Engineer: The target is an N-acetyltransferase domain-containing protein from bacteria: MDMERSIVLKDGRTVHIRPLVPTDIEASLAFFSGLDPEERRYLRRDVTLPEVIEERIRENDSCEVERLVAVHDEQIVADGSFERERYGWGEKIAQIRLIVAPDFRRSGLGTALARLLYVIAHQHDVARINVRMLRPQAQARDIFRQLGFREEFVLPDHVRDLEGKLQDLILMRCELSNLAEGELERGSGD

The starting design is a 65-residue minibinder: EKLLRINLLIFADGDKEAAREFAEYLIEEGLVDEESYDEEENVIYLTKEKLPKLEKFLEKFEAEN

The two are predicted to dock like this:
């Protein structure tokens, strides 16, 4: 499936969605550094560090990770990731992460990127998508709820944010197979 | 034959009416029959080989919408 495309947003701006590549180190740093510090606080890693960005790019060479960026005027304006385990307990489960630049929120970009990652998950025979967020990320939670993800768990005081404060972890899920049919589970045995 | 459970809210920006309209479009175009559409859950069921066609129909639907 071709993951590269150009789309026209609701406000008329054109963005190009494509895989994250090694030449994106500086653009990726600029993107994450341009986010509100409070928003960066709740990310899993300190994305203002070049070595973290380099590692994220190297991970995109694996068959378990696909990272996409949206580009407008040669700047990265959104970052989306798909991660799955090919073997073991989680072989049919994937994780998605989305981050959209403030100027591009409510433009349809976030849902377009989410849709592409959703299709990628189906292409990899994923049965379930998880989205993880910290409780203060209320906007992200509302977006995924609106897209039909269900809030499955709240784990109180589960992780520390990048400022060291304990935060609740929220897990939301979307089912890609109909478990009631039974047919979708028979090929997933250990 | 394996059926994919396709959440139409993801294709309609969370808009339930738009999801229903997209489902009706897919039925009219022949990609999905009515028995494969669950309006209450905003879901269609289709085979994996039809997934590339779904993306094409979405592009057409968005262009017309």
């Amino acid at each position: 499936m071709d993951m590269e495309r150009s789309i026209v947003l609701k406000d008329g701006r054109t963005v190009h969605i494509r895989p994250l590549v090694p030449t994106d180190i500086e653009a990726s740093l600029a993107f994450f550094s341009g986010l509100d510090p409070e928003e960066r606080r709740y990310l899993r890693r300190d994305v203002t560090l070049p070595e973290v960005i380099e590692e994220r790019i190297r991970e995109n060479d694996s068959c378990e990770v696909e990272r996409l960026v949206a580009v407008h005027d040669e700047q990265i304006v959104a970052d989306g990731s798909f991660e799955r385990e090919r073997y073991g307990w989680g072989e049919k489960i994937a994780q998605i992460r989305l981050i959209v630049a403030p100027d591009f929120r409510r433009s349809g970009l976030g849902t377009a990127l989410a849709r592409l990652l959703y299709v990628i998950a189906h292409q990899h025979d994923v049965a379930r998508i998880n989205v993880r967020m910290l409780r203060p990320q209320a906007q992200a939670r509302d977006i995924f709820r609106q897209l039909g993800f269900r809030e499955e768990f709240v784990l109180p005081d589960h992780v520390r944010d990048l400022e060291g404060k304990l935060q609740d972890l929220i897990l939301m899920r979307c089912e890609l197979s109909n478990l009631a049919e039974g047919e979708l589970e028979r090929g997933s045995g250990d | 034959e394996k059926l994919l459970r396709i959440n139409l809210l993801i294709f309609a920006d969370g808009d339930k009416e738009a999801a229903r309209e997209f489902a009706e479009y897919l039925i009219e175009e022949g990609l999905v029959d009515e028995e494969s559409y669950d309006e209450e859950e905003n879901v269609i069921y289709l085979t994996k080989e039809k997934l590339p066609k779904l993306e094409k129909f979405l592009e057409k639907f968005e262009a017309e919408n």

How does it sit?

Analyst: Every structure and binding outcome here is a computed prediction, with nothing measured experimentally. The binder's first strand pairs with target Leu176 through the backbone of binder Arg5. In the following loop, Ile10 and Phe11 rest against the target helix carrying Arg115 and Tyr118. The binder's second helix meets that same helix, with Leu51 on target His122. Mutations always refer to the binder, and residues numbered above 65 are always the target's.

Engineer: With that as the baseline, what does K2R+L4K+L51F do?

Analyst: Predicted affinity holds about level, so the baseline stays. On the strand, Lys4 adds a salt bridge to target Asp125, and Phe51 takes over leucine's packing on His122. Position 2 loses its contact with Leu184, so gains and losses may cancel.

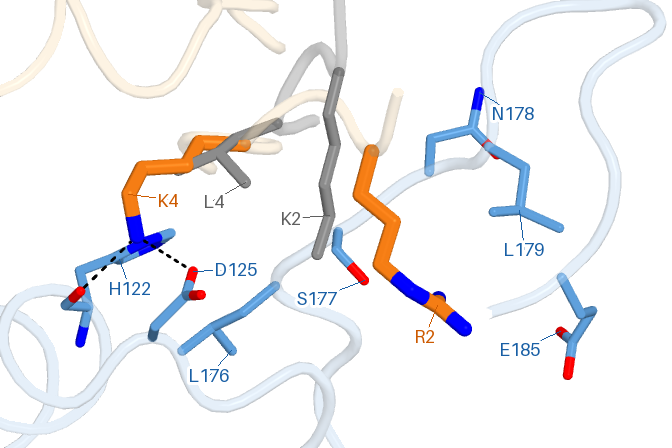
K2R and L4K near target His122 and Asp125, with the old binder laid onto the new pose, old side chains gray, new ones orange and target residues blue. Here and below, any dashes link polar atoms that lie close in one sampled model; a bond that most other predictions lack is treated as absent in the text.

Engineer: What about N7D+L9M?

Analyst: Predicted affinity falls sharply. Binder Asn7 had hydrogen-bonded to the backbone of target Leu147, with Leu9 against the same residue, but this candidate cannot be placed reliably. Aspartate's inability to donate that bond may matter, though neither mutation is isolated.

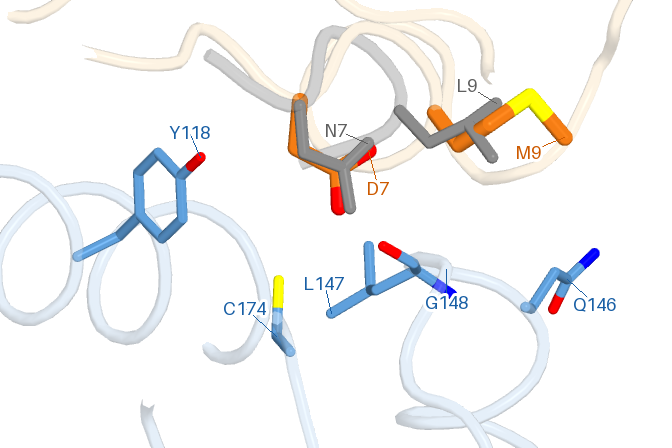
N7D and L9M laid onto the earlier pose, near target Tyr118 and Leu147.

Engineer: And L51F alone?

Analyst: Predicted affinity rises, making this the baseline. Leucine touched only target His122, while Phe51 reaches Val119 too. The larger ring probably covers this helical surface better, which suggests that K2R and L4K together masked its benefit.

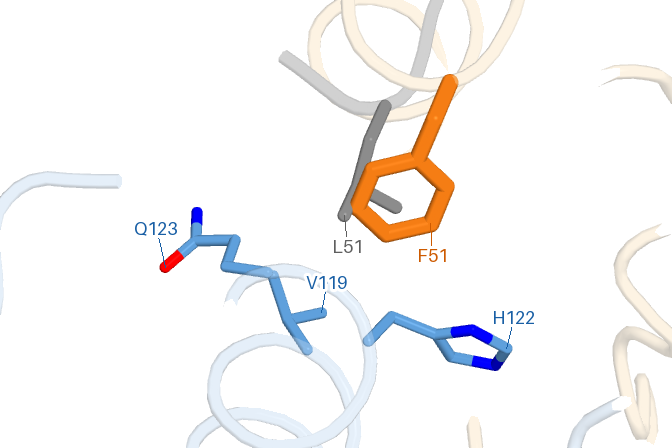
L51F beside target Val119, His122 and Gln123.

Engineer: How does L4H+I10M fare?

Analyst: It raises predicted affinity, and both mutations carry forward. Leu4 only grazed target His122, whereas His4 packs against it and forms a hydrogen bond. Met10 keeps isoleucine's contacts with Arg115 and Tyr118 and trades Phe149 for Ala114 and Leu147. Its flexible chain may fit this largely nonpolar patch better, but either mutation could be responsible.

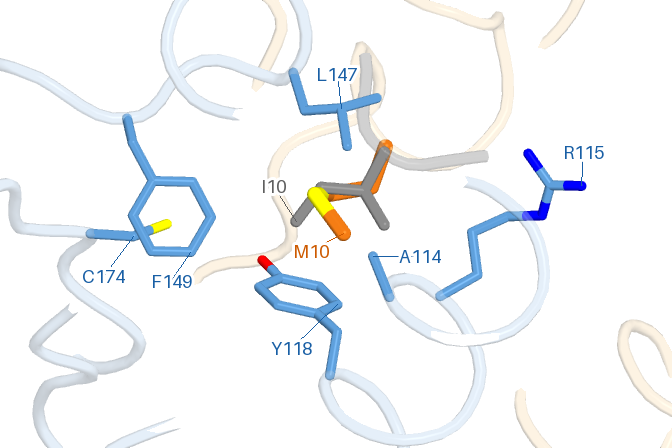
I10M among target Ala114, Arg115, Tyr118 and Leu147.

Engineer: What happens with K2E+G14D?

Analyst: There is a steep fall in predicted affinity, and no dependable pose. Binder Lys2 had formed a salt bridge with target Asp125, which glutamate would probably repel. Gly14 lay at the edge of Gln146 and Leu147, where aspartate might crowd the loop.

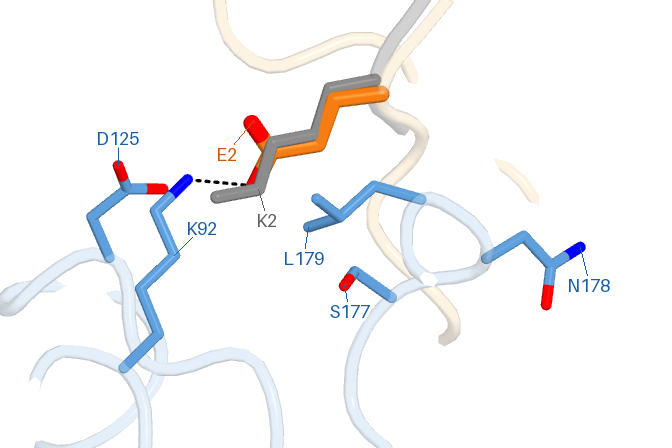
K2E near target Asp125 and Leu179.

Engineer: And F51Q?

Analyst: Predicted affinity drops a long way. Glutamine hardly reaches target His122, where the ring had rested, and binder His4 loses its hydrogen bond to that residue. Position 51 appears to need hydrophobic bulk.

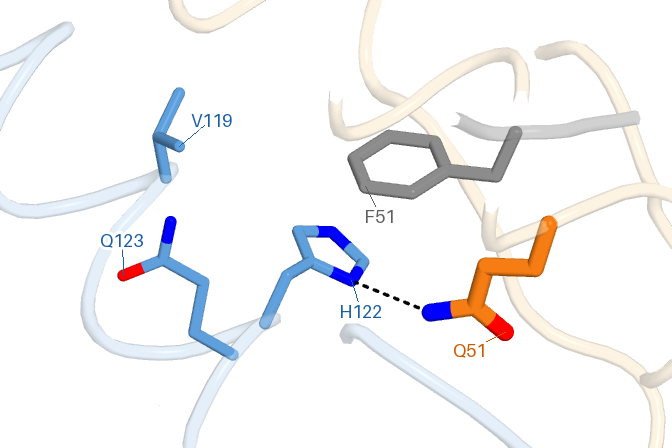
F51Q beside target Val119 and His122.

Engineer: What does E55H do, one helical turn along?

Analyst: It lowers predicted affinity sharply. Like glutamate, histidine hydrogen-bonds to target Gln123, and it adds packing on Val119. Binder Glu1 and His4 lose some contact elsewhere, but the contacts do not readily explain so large a fall.

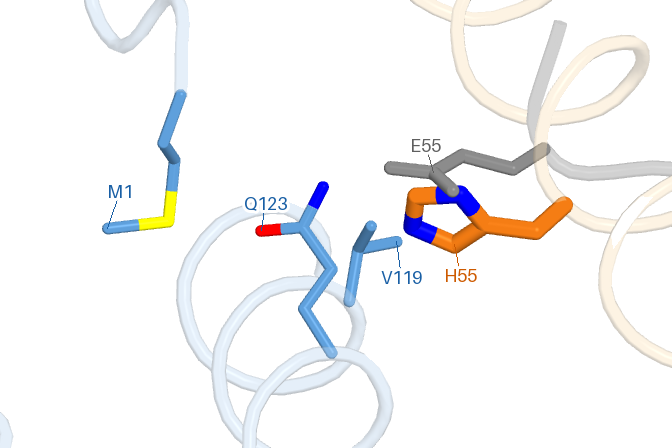
E55H beside target Val119 and Gln123.

Engineer: How about H4L+L9P?

Analyst: Predicted affinity falls. In the loop, Pro9 sits more closely on target Leu147 than leucine did, but Leu4 gives up the hydrogen bond and packing with His122. That loss is the likelier cause, though the pair leaves it unproven.

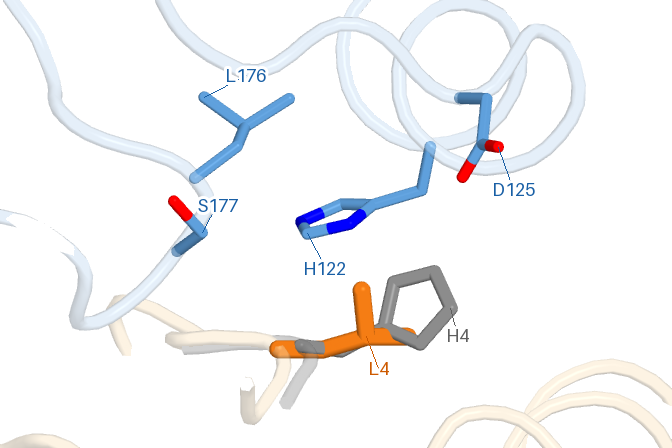
H4L near target His122, Leu176 and Ser177.

Engineer: And M10E?

Analyst: Predicted affinity plunges, and the candidate has no trustworthy placement. Methionine lay among target Ala114, Tyr118 and Leu147. Burying a charge there is probably costly, even with Arg115 nearby.

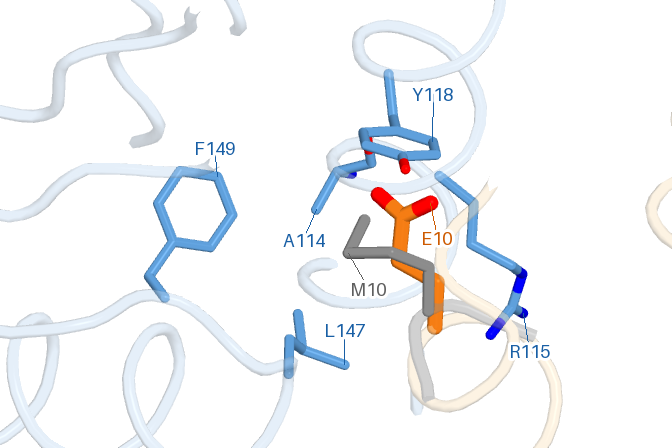
M10E laid onto the earlier pose, among target Ala114, Arg115, Tyr118 and Leu147.

Engineer: What comes of K2M+M10K+E62I?

Analyst: A large fall in predicted affinity, again without a reliable pose. Lysine puts the opposite charge into Met10's patch, which plausibly suits it no better. However, the candidate also removes the salt bridges from binder Lys2 to target Asp125 and from binder Glu62 to target Arg5 and Arg115, so the blame cannot be assigned.

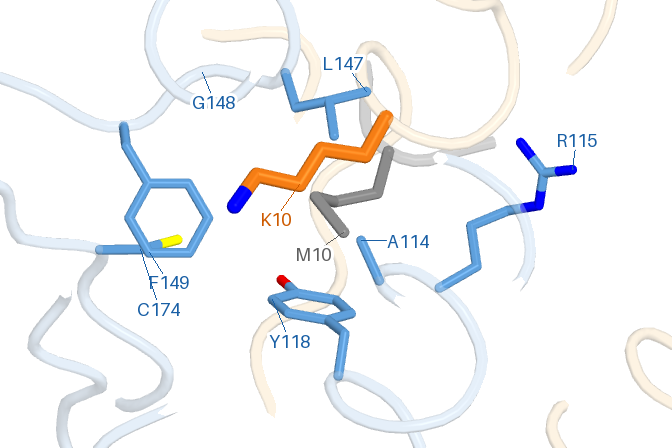
M10K laid onto the earlier pose, among target Arg115, Tyr118 and Leu147.

Engineer: What about L3K+I6V+A18K?

Analyst: Predicted affinity rises, and all three join the baseline. Lys3 keeps the backbone hydrogen bonds to target Asn178 without leucine's packing, Val6 draws back from His122, and position 18, in the first helix, still makes no lasting target contact. Elsewhere, binder Asp13 regains a hydrogen bond to Thr111 and binder Glu55 pairs with target Arg5, while other bonds disappear. The contacts offer no clear explanation.

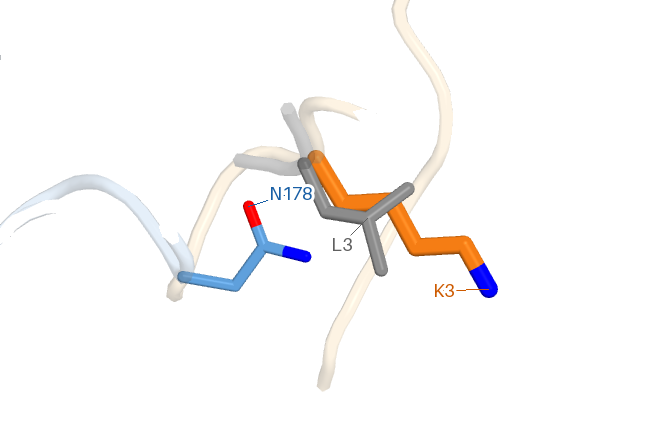
L3K beside target Asn178.

Engineer: How does R5I+M10I fare?

Analyst: Predicted affinity falls steeply. Ile5 preserves the strand pairing with target Leu176 but loses arginine's hydrogen bond to the Glu175 backbone. Ile10 touches Arg115 in place of Ala114, and binder His4 lets go of His122. Branched side chains may fit these sites less well than long, flexible ones.

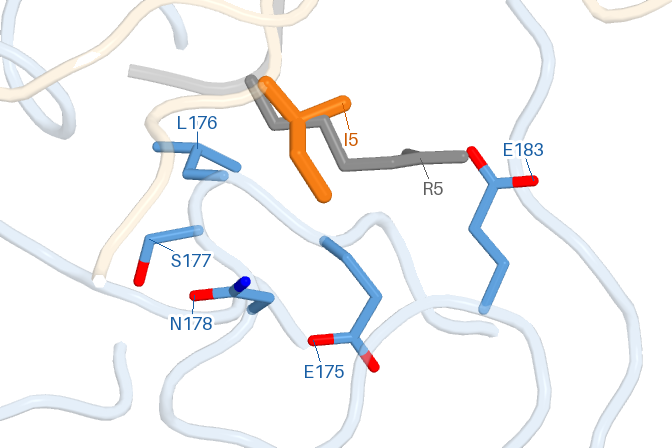
R5I near target Glu175, Leu176 and Ser177.

Engineer: And R5K+N7F+M10I?

Analyst: This candidate's predicted affinity drops far below the baseline's. Lys5 keeps the charge and backbone pairing but loses arginine's packing along target Glu175 to Ser177, and the binder's N-terminus loses its bonds to Asn178. Phe7 gains contact with Cys174, while Ile10 again misses Ala114. A loosened strand is one plausible cause.

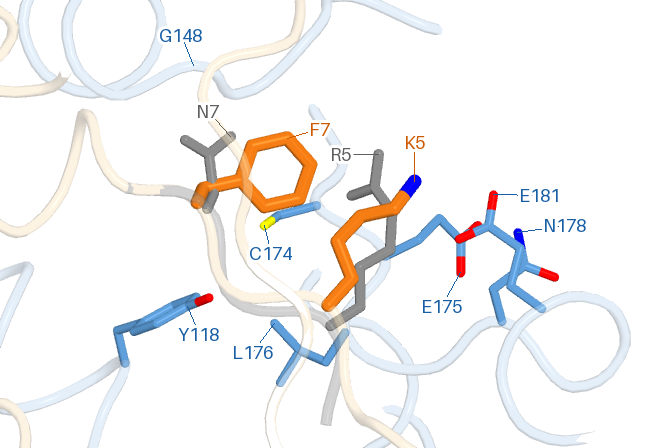
R5K and N7F near target Tyr118, Cys174 and Leu176.

Engineer: What does L9P+L58Y do?

Analyst: Predicted affinity goes up, and this becomes the baseline. On the second helix, Leu58 only brushed target Arg115, while tyrosine's longer, hydroxyl-tipped side chain packs and hydrogen-bonds there. Pro9 keeps leucine's contact with Leu147 and may steady the loop, since binder Asn7 now bonds to the backbones of Leu147 and Gly148. Proline also appeared in a losing pair, so its own contribution is uncertain.

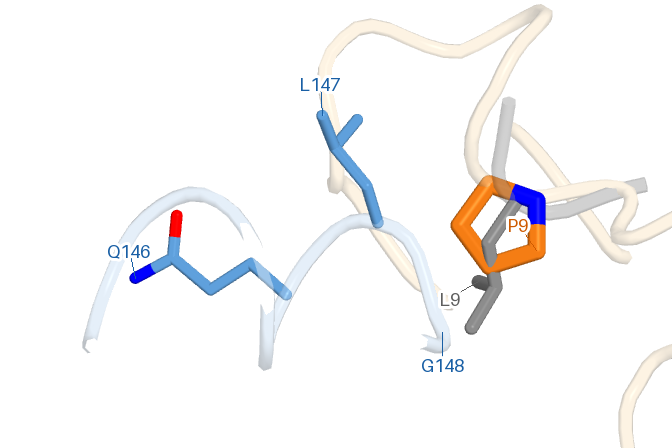
L9P beside target Gln146, Leu147 and Gly148.

Engineer: How about F11M?

Analyst: It lowers predicted affinity. Phe11 spanned target Arg115, Tyr118 and Val119, but methionine holds only Arg115, and binder Tyr58 loses its hydrogen bond. This loop position seems to favor a broad ring.

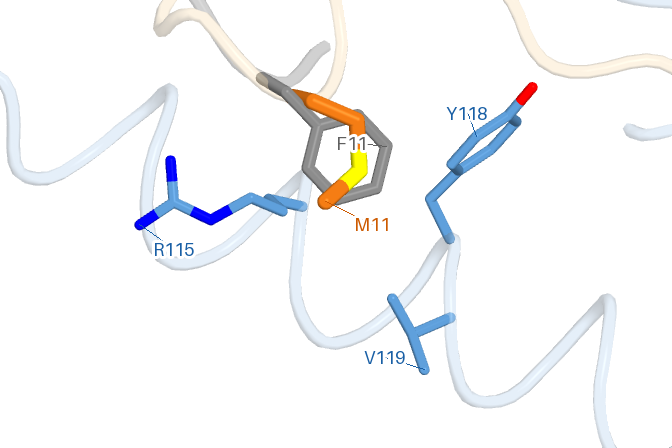
F11M beside target Arg115, Tyr118 and Val119.

Engineer: And R5A+F51L?

Analyst: Predicted affinity falls heavily. Ala5 keeps the backbone pairing but no longer reaches target Glu175 or Ser177, and Leu51 loses Val119. Contacts from the binder's N-terminus to Asn178 and Asp125 also go. Both smaller side chains probably leave useful surface uncovered.

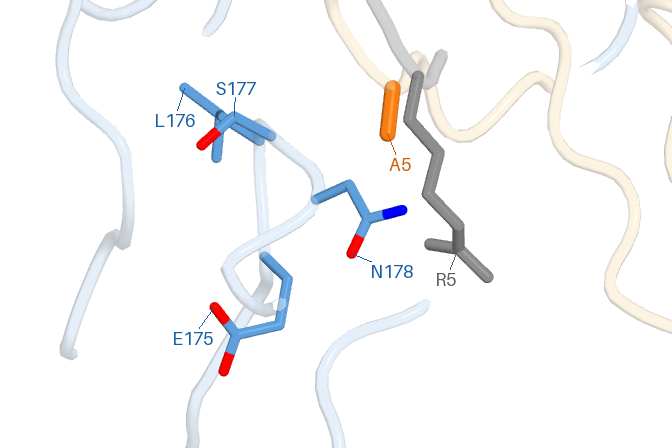
R5A near target Glu175, Leu176 and Ser177.

Engineer: Which design comes out best overall?

Analyst: The one carrying L3K+L4H+I6V+L9P+I10M+A18K+L51F+L58Y, with a confidently modelled interface and predicted affinity far above the start's: EKKHRVNLPMFADGDKEKAREFAEYLIEEGLVDEESYDEEENVIYLTKEKFPKLEKFYEKFEAEN

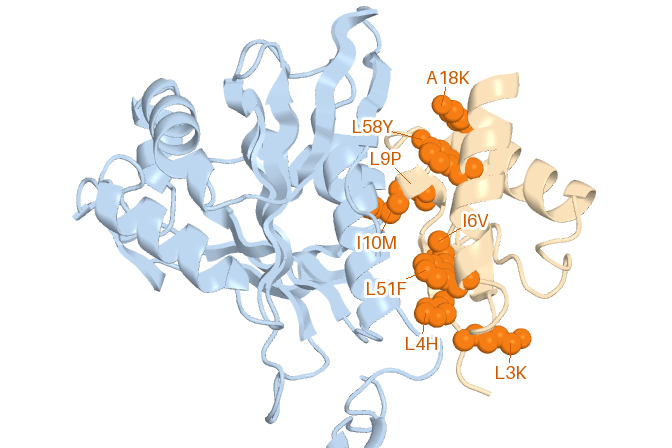
The final complex, with the target pale blue, the binder pale orange and side chains that differ from the start as orange spheres.

Engineer: What does this target want from a binder?

Analyst: The predictions favor a binder whose backbone pairs with target Leu176 and Asn178, with Arg5 lying along that stretch, His4 bonding to His122, and Asn7 donating hydrogen bonds to the backbone around Leu147. Against the target helix, they favor flexible, nonpolar Met10, aromatic Phe11 and Phe51, and Tyr58 on Arg115. They also favor keeping binder Glu55 and a positive charge at position 2, near target Asp125.

Single mutations support the preferences at positions 10, 11, 51 and 55, while the rest are inferred from combinations. The predictions argue against charge at position 10, losing either ring at 11 or 51, and replacing binder Arg5, even when its backbone pairing survives.